Engineer: The site on this DUF4440 domain-containing protein from Arthrobacter mixes hydrophobic side chains with charged ones and exposed backbone. How can a nanobody cover the greasy parts while satisfying the polar groups it takes away from water?

The target sequence is MENELVELETAGWHALSTGPEEATAFYSEVLAREPVMMLTNGLRIADRRQVIESMGGPPWSAFEIIDPEESYLGPDVGVLSYKVRADRDGTPYTALLSSVYAKEDGEWKLALHQHTPY

The starting nanobody is QLQLVESGGGLVQAGGSMRLSCAASGSISLSILGWHRQAPGKQRELVAAITNTDTYYDDSVKGRFTISRDNTKNTVYLQMNSLKVEDTAVYYCARDNFQNVNDADYWGQGTQVTVSS

Modelled complex:
């Protein structure tokens, strides 16, 4: 039970750091049926296929997940919060991250994801 | 490789209107699409963006500009009304992605919009 959400989130960052095909394949499996993504530019994406397509961008060069905390609202709903320090082609990125995972058919799926850059 | 080609720019009087078009070489139905602009001596900025479920507008253009798309023609549009001299810029069509906060992975070549007083 413990660390399941951190492990999934970390695997996602690895996929996003490997390449577009790896990212889209990973999130095709891990996204909930009706995911919601909150972008820092004020957009919201709630179309599952569009979310998957958007994950296929340029890979991250490095990432570090800092101080992850899991909080379970029930046996089927978990919240993960953490800080990330990442780099893409020499451009640093820092943010607070929140992810909501919910079980679908007994498996944890990413239902909501939001970045708060700092 | 997706290619984006802007058209519709030119010279327009302040208070006037103009519509920009961006033709894509392939399907845009799953793309996050945006219009960016770069004025002389300034950094490029996101002006408007569209997903299947939402739209975004910079505060400087809210109520004056409208982004739209026609997936059957693989085209995204920017309708610009009540144009001001400060809207003068090169306007770029772009495909954004989820992981990029205004860092698009495909860019058009740009179209100049010049608003005269």
């Amino acid at each position: 039970m413990e660390n399941e959400l951190v492990e999934l989130e970390t695997a996602g960052w690895h996929a996003l750091s490997t390449g577009p095909e790896e990212a889209t394949a990973f999130y095709s499996e891990v996204l909930a049926r009706e995911p919601v993504m909150m972008l820092t530019n004020g957009l919201r994406i709630a179309d599952r296929r569009q979310v998957i397509e958007s994950m296929g961008g340029p890979p991250w060069s490095a990432f570090e997940i800092i101080d992850p905390e899991e909080s379970y609202l029930g046996p089927d709903v978990g919240v993960l919060s953490y800080k990330v320090r990442a780099d893409r082609d020499g451009t640093p990125y820092t943010a607070l991250l929140s992810s909501v995972y919910a079980k679908e058919d007994g498996e944890w799926k990413l239902a909501l994801h939001q970045h708060t850059p700092y | 490789q997706l290619q984006l080609v802007e058209s519709g720019g030119g010279l327009v009087q302040a208070g006037g209107s103009m519509r920009l078009s961006c033709a894509a070489s392939g399907s845009i139905s799953l793309s996050i699409l945006g219009w960016h602009r770069q004025a002389p001596g300034k950094q490029r900025e996101l002006v408007a963006a569209i997903t299947n479920t939402d739209t975004y507008y910079d505060d400087s253009v809210k109520g004056r500009f409208t982004i739209s798309r026609d997936n059957t023609k693989n085209t995204v549009y920017l309708q610009m009304n009540s144009l001001k001299v400060e809207d003068t810029a090169v306007y770029y069509c772009a495909r954004d992605n989820f992981q990029n906060v205004n860092d698009a992975d495909y860019w058009g070549q740009g179209t100049q919009v010049t608003v005269s007083s």

Analyst: Every structure and outcome here is a computed prediction, with no experimental test behind it. Numbering runs sequentially along each chain, without an antibody scheme. Each mutation is made in the best binder so far, called the template.

Engineer: Leu30, in the binder's CDR1 loop, rests against target Arg49 and Glu53. Is p.Leu30Gln neutral for binding?

Analyst: No, it's predicted to be detrimental, so Leu30 stays. The mutant has no reliably modelled pose, which leaves no contacts to explain the loss.

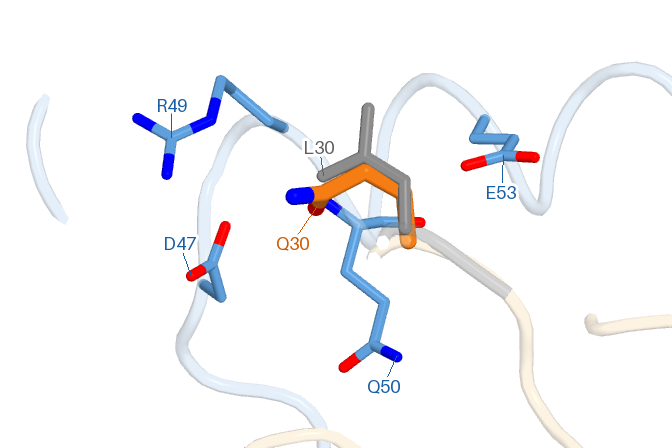
The p.Leu30Gln site, with the old side chain gray, the new one orange, and target Asp47, Arg49, Gln50 and Glu53 blue. Only one of the repeated predictions is pictured each time, with dashes for its possible hydrogen bonds; the text goes by what most predictions agree on, which may be fewer bonds.

Engineer: Next door, Ser31 hydrogen-bonds through its backbone to target Gln50. Could p.Ser31Leu cost the binder some grip?

Analyst: No, the predicted grip tightens, and Leu31 enters the template. It keeps the backbone bond and adds packing against target Glu53. Leucine probably covers the nonpolar stem of that charged side chain.

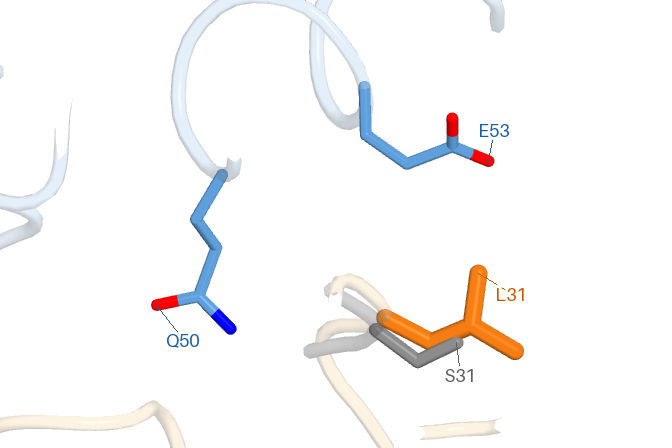
Mutation p.Ser31Leu beside target Gln50 and Glu53.

Engineer: Asp54 in CDR2 touches target Leu43 and hydrogen-bonds to the backbone of Arg44. Briefly, how does p.Asp54Met change binding?

Analyst: It erodes predicted binding. Methionine lies against both target residues but loses the hydrogen bond, and the salt bridge from binder Arg95 to target Glu53 also goes. The added packing apparently cannot repay those polar losses.

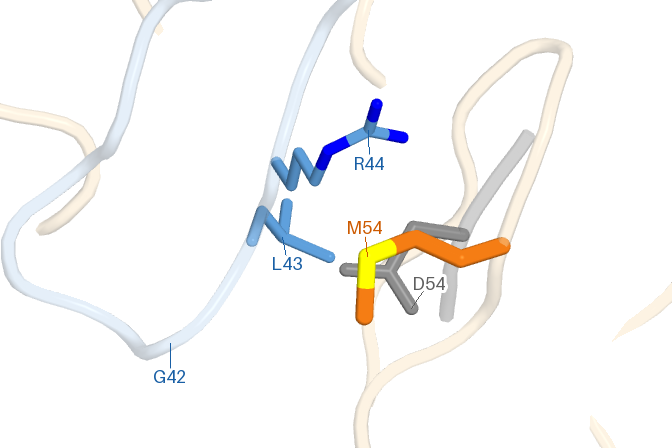
Mutation p.Asp54Met with target Gly42, Leu43 and Arg44.

Engineer: Asn100 in CDR3 only grazes target Thr40 and Tyr93. What is expected of p.Asn100Arg relative to the template?

Analyst: Binding is likely impaired. Arginine merely brushes target Arg88, where like charges may repel. Binder Thr53 gains a bond to the target backbone, but binder Ala49 and Asp96 lose their contacts with target Leu43 and Asn41, respectively.

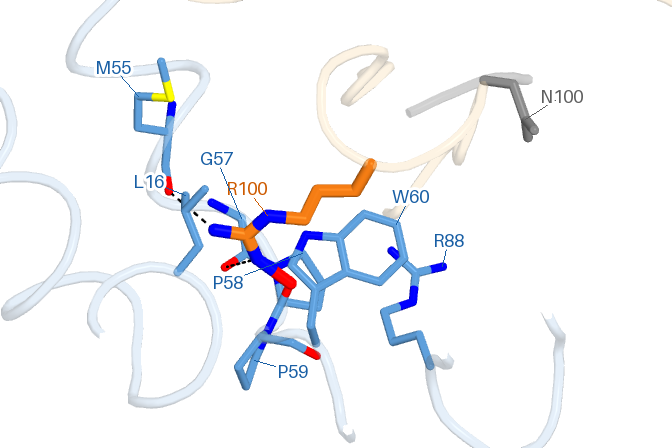
Mutation p.Asn100Arg, with the old binder laid onto the new pose, near target Leu16, Trp60 and Arg88.

Engineer: Back to binder Asp54, with its bond to the backbone of target Arg44. Is p.Asp54Ile a neutral change?

Analyst: No, it's predicted to be strongly detrimental. Isoleucine contacts target Arg44 but keeps neither the bond nor the packing on Leu43. Both hydrophobic replacements fare worse, suggesting that this target strand needs a hydrogen-bond acceptor here.

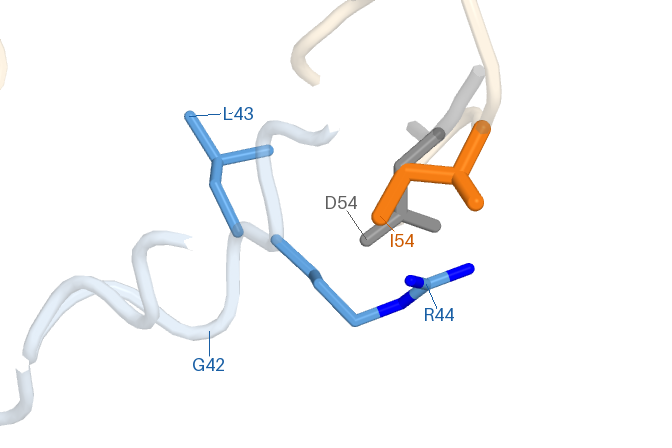
Mutation p.Asp54Ile beside target Gly42, Leu43 and Arg44.

Engineer: Binder Leu30 still lies against Arg49 and Glu53 on the target helix. Could p.Leu30His weaken the hold?

Analyst: Yes, the modelled hold loosens greatly. Histidine touches and hydrogen-bonds to target Arg49 but leaves Glu53, while binder Asp96 loses its bond to target Asn41. Together with the glutamine result, this suggests that nonpolar packing suits the position better than a polar group.

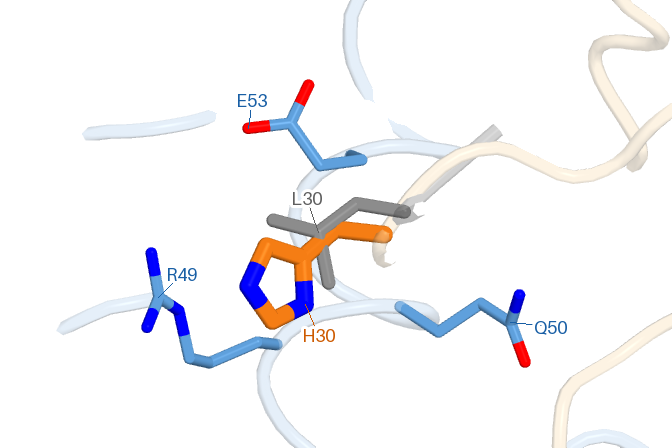
Mutation p.Leu30His with target Arg49, Gln50 and Glu53.

Engineer: Thr53 in CDR2 makes only glancing contact with target Arg44 and Ala46. What does p.Thr53Asp do?

Analyst: It boosts predicted binding and is carried forward. Aspartate sits against target Ala46 and hydrogen-bonds to the backbone of Ala46 and Asp47, while binder Thr51 gains packing on target Ile45. The loop's backbone amides probably suit a carboxylate, despite the acidic target residue nearby.

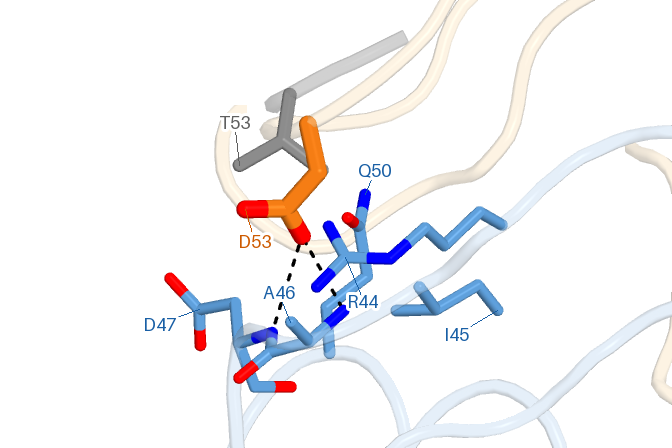
Mutation p.Thr53Asp near target Arg44, Ile45, Ala46 and Asp47.

Engineer: Asp105 in CDR3 just reaches target Pro58. Give the expected outcome of p.Asp105Glu.

Analyst: Binding is likely impaired relative to the template. The longer glutamate does settle against target Pro58, while binder Ile32 shifts from target Gln50 to Ser54. These contacts don't clearly explain the loss.

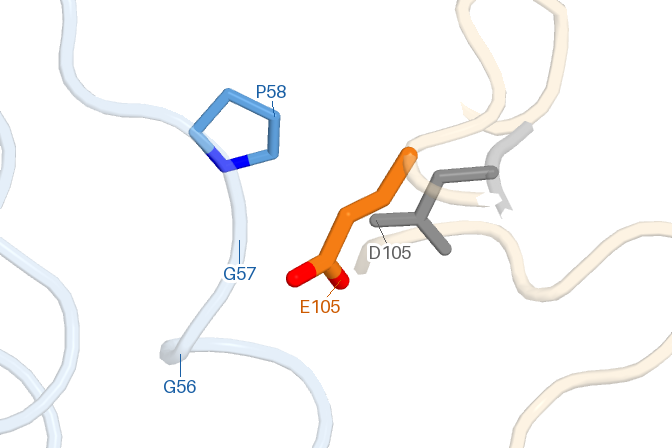
Mutation p.Asp105Glu beside target Gly56, Gly57 and Pro58.

Engineer: Asp103, also in CDR3, lies against target Arg88 and forms a salt bridge with it. Is p.Asp103Glu neutral?

Analyst: Yes, about neutral in the predictions, and the template keeps Asp103. Glutamate finds no lasting target contact, so the bridge may contribute little, as is common when water competes for both charges.

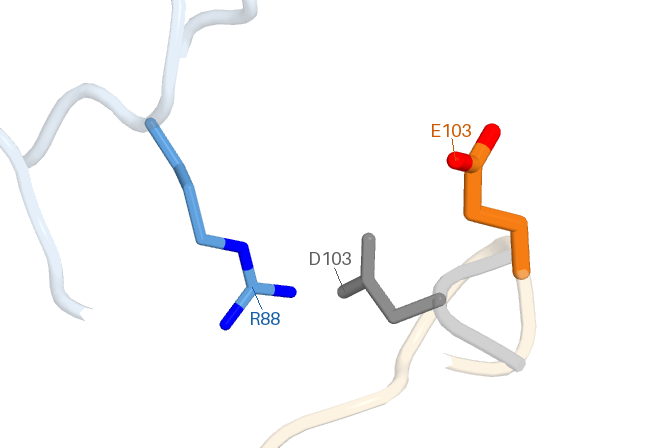
Mutation p.Asp103Glu with target Arg88.

Engineer: Asn97 in CDR3 touches target Gly57. Could p.Asn97Leu cost some grip?

Analyst: No, the computed grip tightens, and Leu97 joins the template. It rests on target Pro58, whose nonpolar ring plausibly suits leucine. Shifts elsewhere may also matter: binder Asp53 and Phe98 gain contact with target Ile45, and binder Tyr56 bonds to target Asn41, although some other packing is lost.

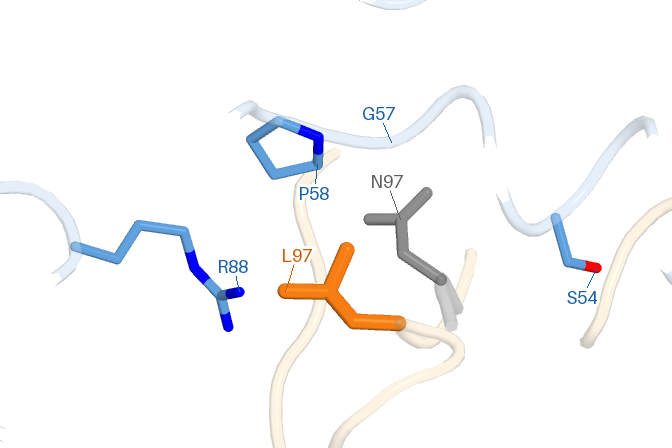
Mutation p.Asn97Leu near target Ser54, Gly57, Pro58 and Arg88.

Engineer: Binder Asp53 now touches target Ile45 and Ala46 and bonds to the backbone of Ala46 and Asp47. How does p.Asp53Gly change binding?

Analyst: It sharply erodes predicted binding. Glycine holds no stable contact, and binder Thr51 also loses its bond to target Arg44 and its packing on Ile45. Removing the side chain probably unseats this part of CDR2, and gains along the target helix don't compensate.

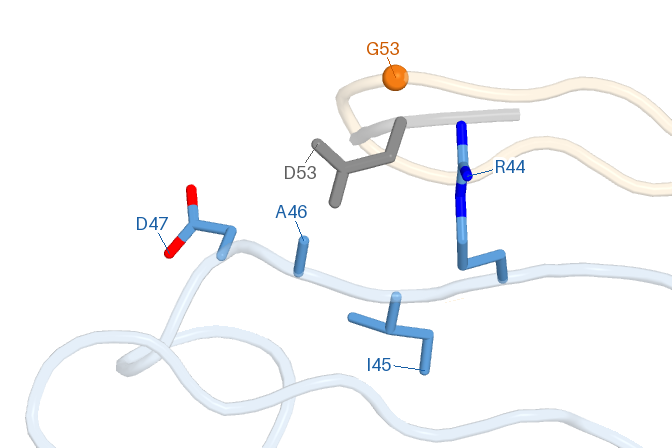
Mutation p.Asp53Gly with target Arg44, Ile45, Ala46 and Asp47.

Engineer: Thr51 in CDR2 nestles against target Leu43 and Ile45 and bonds to the backbone of Arg44. What is the forecast for p.Thr51Ser?

Analyst: Binding is expected to fall below the template's. Serine retains a hydroxyl, yet loses the bond and only skims those residues. Threonine's methyl group probably both supplies packing and holds the hydroxyl in place.

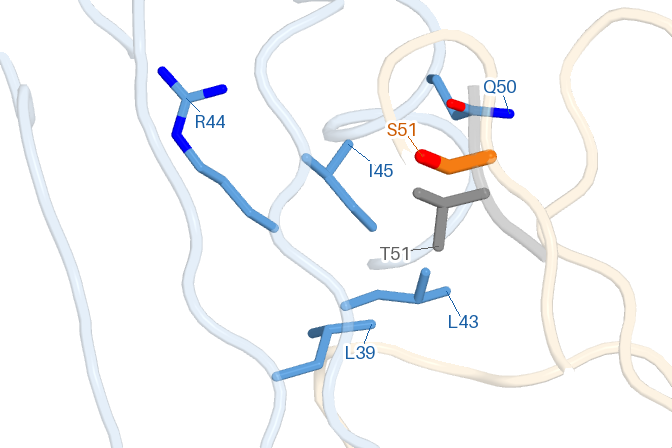
Mutation p.Thr51Ser beside target Leu43, Arg44, Ile45 and Gln50.

Engineer: Tyr56 in CDR2 hydrogen-bonds to target Asn41 and covers both it and Leu43. Is p.Tyr56Asn neutral for binding?

Analyst: No, it's predicted to be highly detrimental. Asparagine bonds to the backbone of target Asn41 and touches Gly42 and Leu43, but binder Phe98, Asn100 and Val101 each lose some packing. The aromatic ring may help seat CDR3 as well as covering the target.

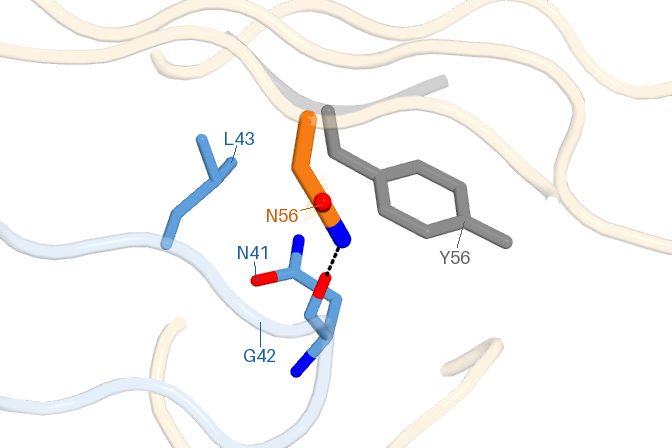
Mutation p.Tyr56Asn with target Asn41, Gly42 and Leu43.

Engineer: Phe98 in CDR3 sits among target Met37, Leu39, Ile45, Ser54 and Met55. Could p.Phe98Ile loosen the grip?

Analyst: Yes, the predicted grip loosens greatly. Isoleucine touches the same target residues plus Val51, but binder Tyr56 and Asn102 lose their bonds to target Asn41. A broad, flat ring probably fills this methionine-lined pocket better than a smaller, branched side chain.

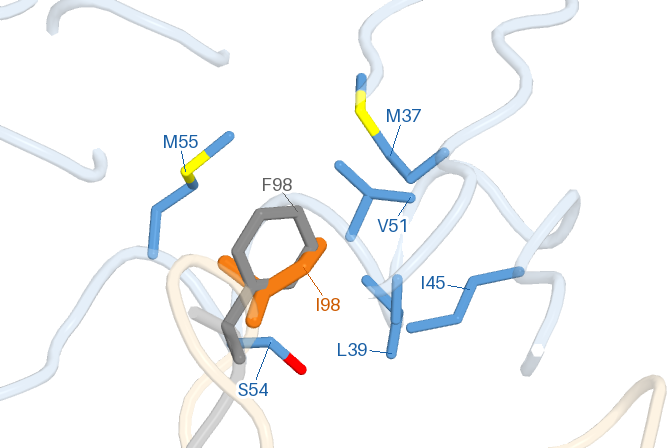
Mutation p.Phe98Ile among target Met37, Leu39, Ile45, Val51, Ser54 and Met55.

Engineer: Binder Gln99 leans on target Trp60. Explain briefly how p.Gln99Met affects binding.

Analyst: It leaves predicted binding about as is, so Gln99 stays. Methionine reaches target Trp13, Trp60 and His115, and its backbone bonds to target Tyr93, while binder Asn100 loses its packing on target Thr40. Why the wider contact brings no clear gain is unresolved.

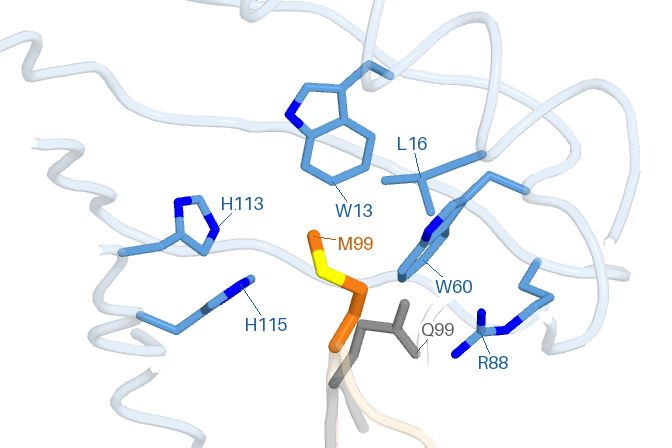
Mutation p.Gln99Met near target Trp13, Trp60 and His115.

Engineer: Binder Thr51 retains its packing on target Leu43 and Ile45 and its bond to the Arg44 backbone. Report the expected outcome of p.Thr51Asp.

Analyst: Binding is likely much impaired. Aspartate hardly engages the strand, and binder Asn52 loses packing on target Asp47 and its backbone bond to target Gln50. A charge is probably costly beside these hydrophobic side chains.

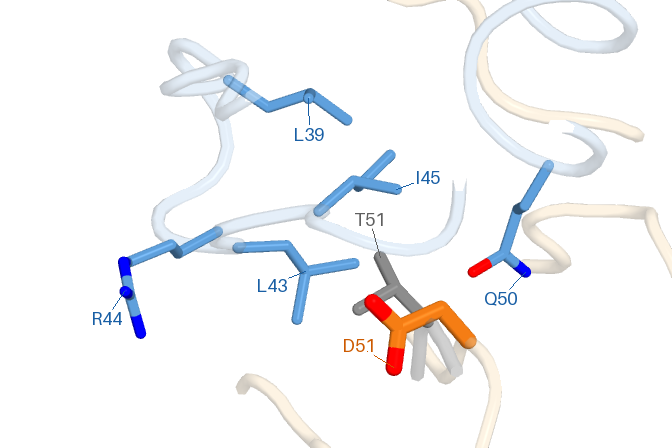
Mutation p.Thr51Asp with target Leu43, Arg44, Ile45 and Gln50.

Engineer: In the current template, binder Asn100 rests on target Thr40. Is p.Asn100Ser a neutral change?

Analyst: No, it's computed to be detrimental. Serine scarcely reaches target Thr40, and binder Tyr56 loses its bond to target Asn41, despite new contacts along the target helix. The shorter side chain may give this edge of the interface too little support.

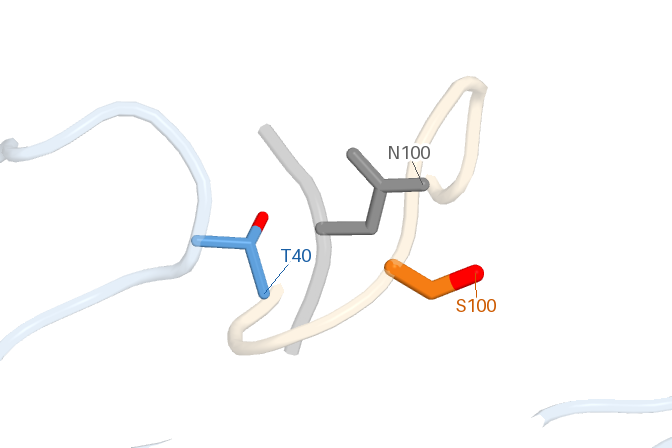
Mutation p.Asn100Ser beside target Thr40.

Engineer: Could p.Thr51His cost grip, where the binder's threonine meets target Leu43, Ile45 and the Arg44 backbone?

Analyst: Yes, the modelled grip is far looser. No dependable pose emerges, so the new contacts are unknown. The ring may be too bulky, which would fit a position that also disfavors serine and aspartate.

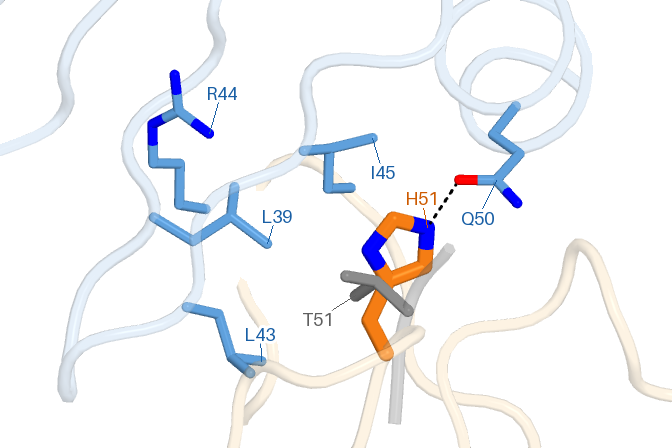
Mutation p.Thr51His near target Leu43, Arg44, Ile45 and Gln50.

Engineer: Binder Asp53 still contacts target Ile45 and Ala46 and bonds to the backbone of Ala46 and Asp47. What does the reversion p.Asp53Thr do?

Analyst: It erodes predicted binding. Threonine touches target Ala46 and bonds to the backbone of Arg44 and Ala46, but lacks the Asp47 bond and Ile45 contact. Binder Val101 also leaves target Leu43. Aspartate seems to match this loop better than either threonine or glycine.

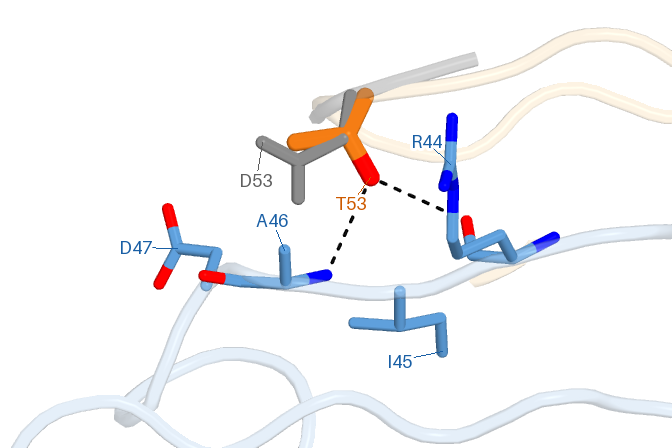
Mutation p.Asp53Thr with target Arg44, Ile45, Ala46 and Asp47.

Engineer: Which design comes out best overall?

Analyst: The one carrying p.Ser31Leu/p.Thr53Asp/p.Asn97Leu. It is predicted to bind far better than the starting nanobody, and its interface is modelled with confidence.

Its sequence is QLQLVESGGGLVQAGGSMRLSCAASGSISLLILGWHRQAPGKQRELVAAITNDDTYYDDSVKGRFTISRDNTKNTVYLQMNSLKVEDTAVYYCARDLFQNVNDADYWGQGTQVTVSS

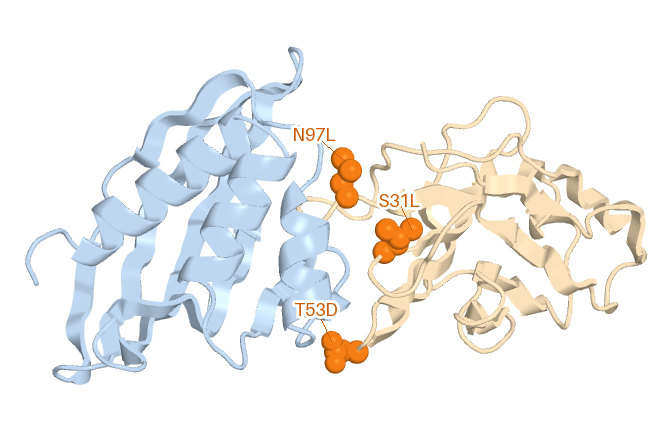
The whole final complex, with the target pale blue, the binder pale orange, and side chains that differ from the start as orange spheres.

Engineer: What does this target want from a binder?

Analyst: Along target residues Asn41 to Asp47, the predictions favor a CDR2 that combines hydrogen bonds with close packing. That means threonine's hydroxyl and methyl at binder position 51, aspartates at 53 and 54 to meet the target backbone, and tyrosine at 56. Elsewhere they favor nonpolar side chains: binder Leu30 and Leu31 by the target helix, Leu97 against the target's Pro58, and an aromatic Phe98 in the hydrophobic pocket.

They disfavor polar replacements at binder position 30, hydrophobic ones at 54, smaller side chains at 51, 53, 56 and 98, and charge or bulk at 51. Asn100 and Asp105 also fare better than the alternatives tried. Extra contacts alone are a poor guide, and the predictions favor keeping the bonds to the target backbone and the aromatic packing intact.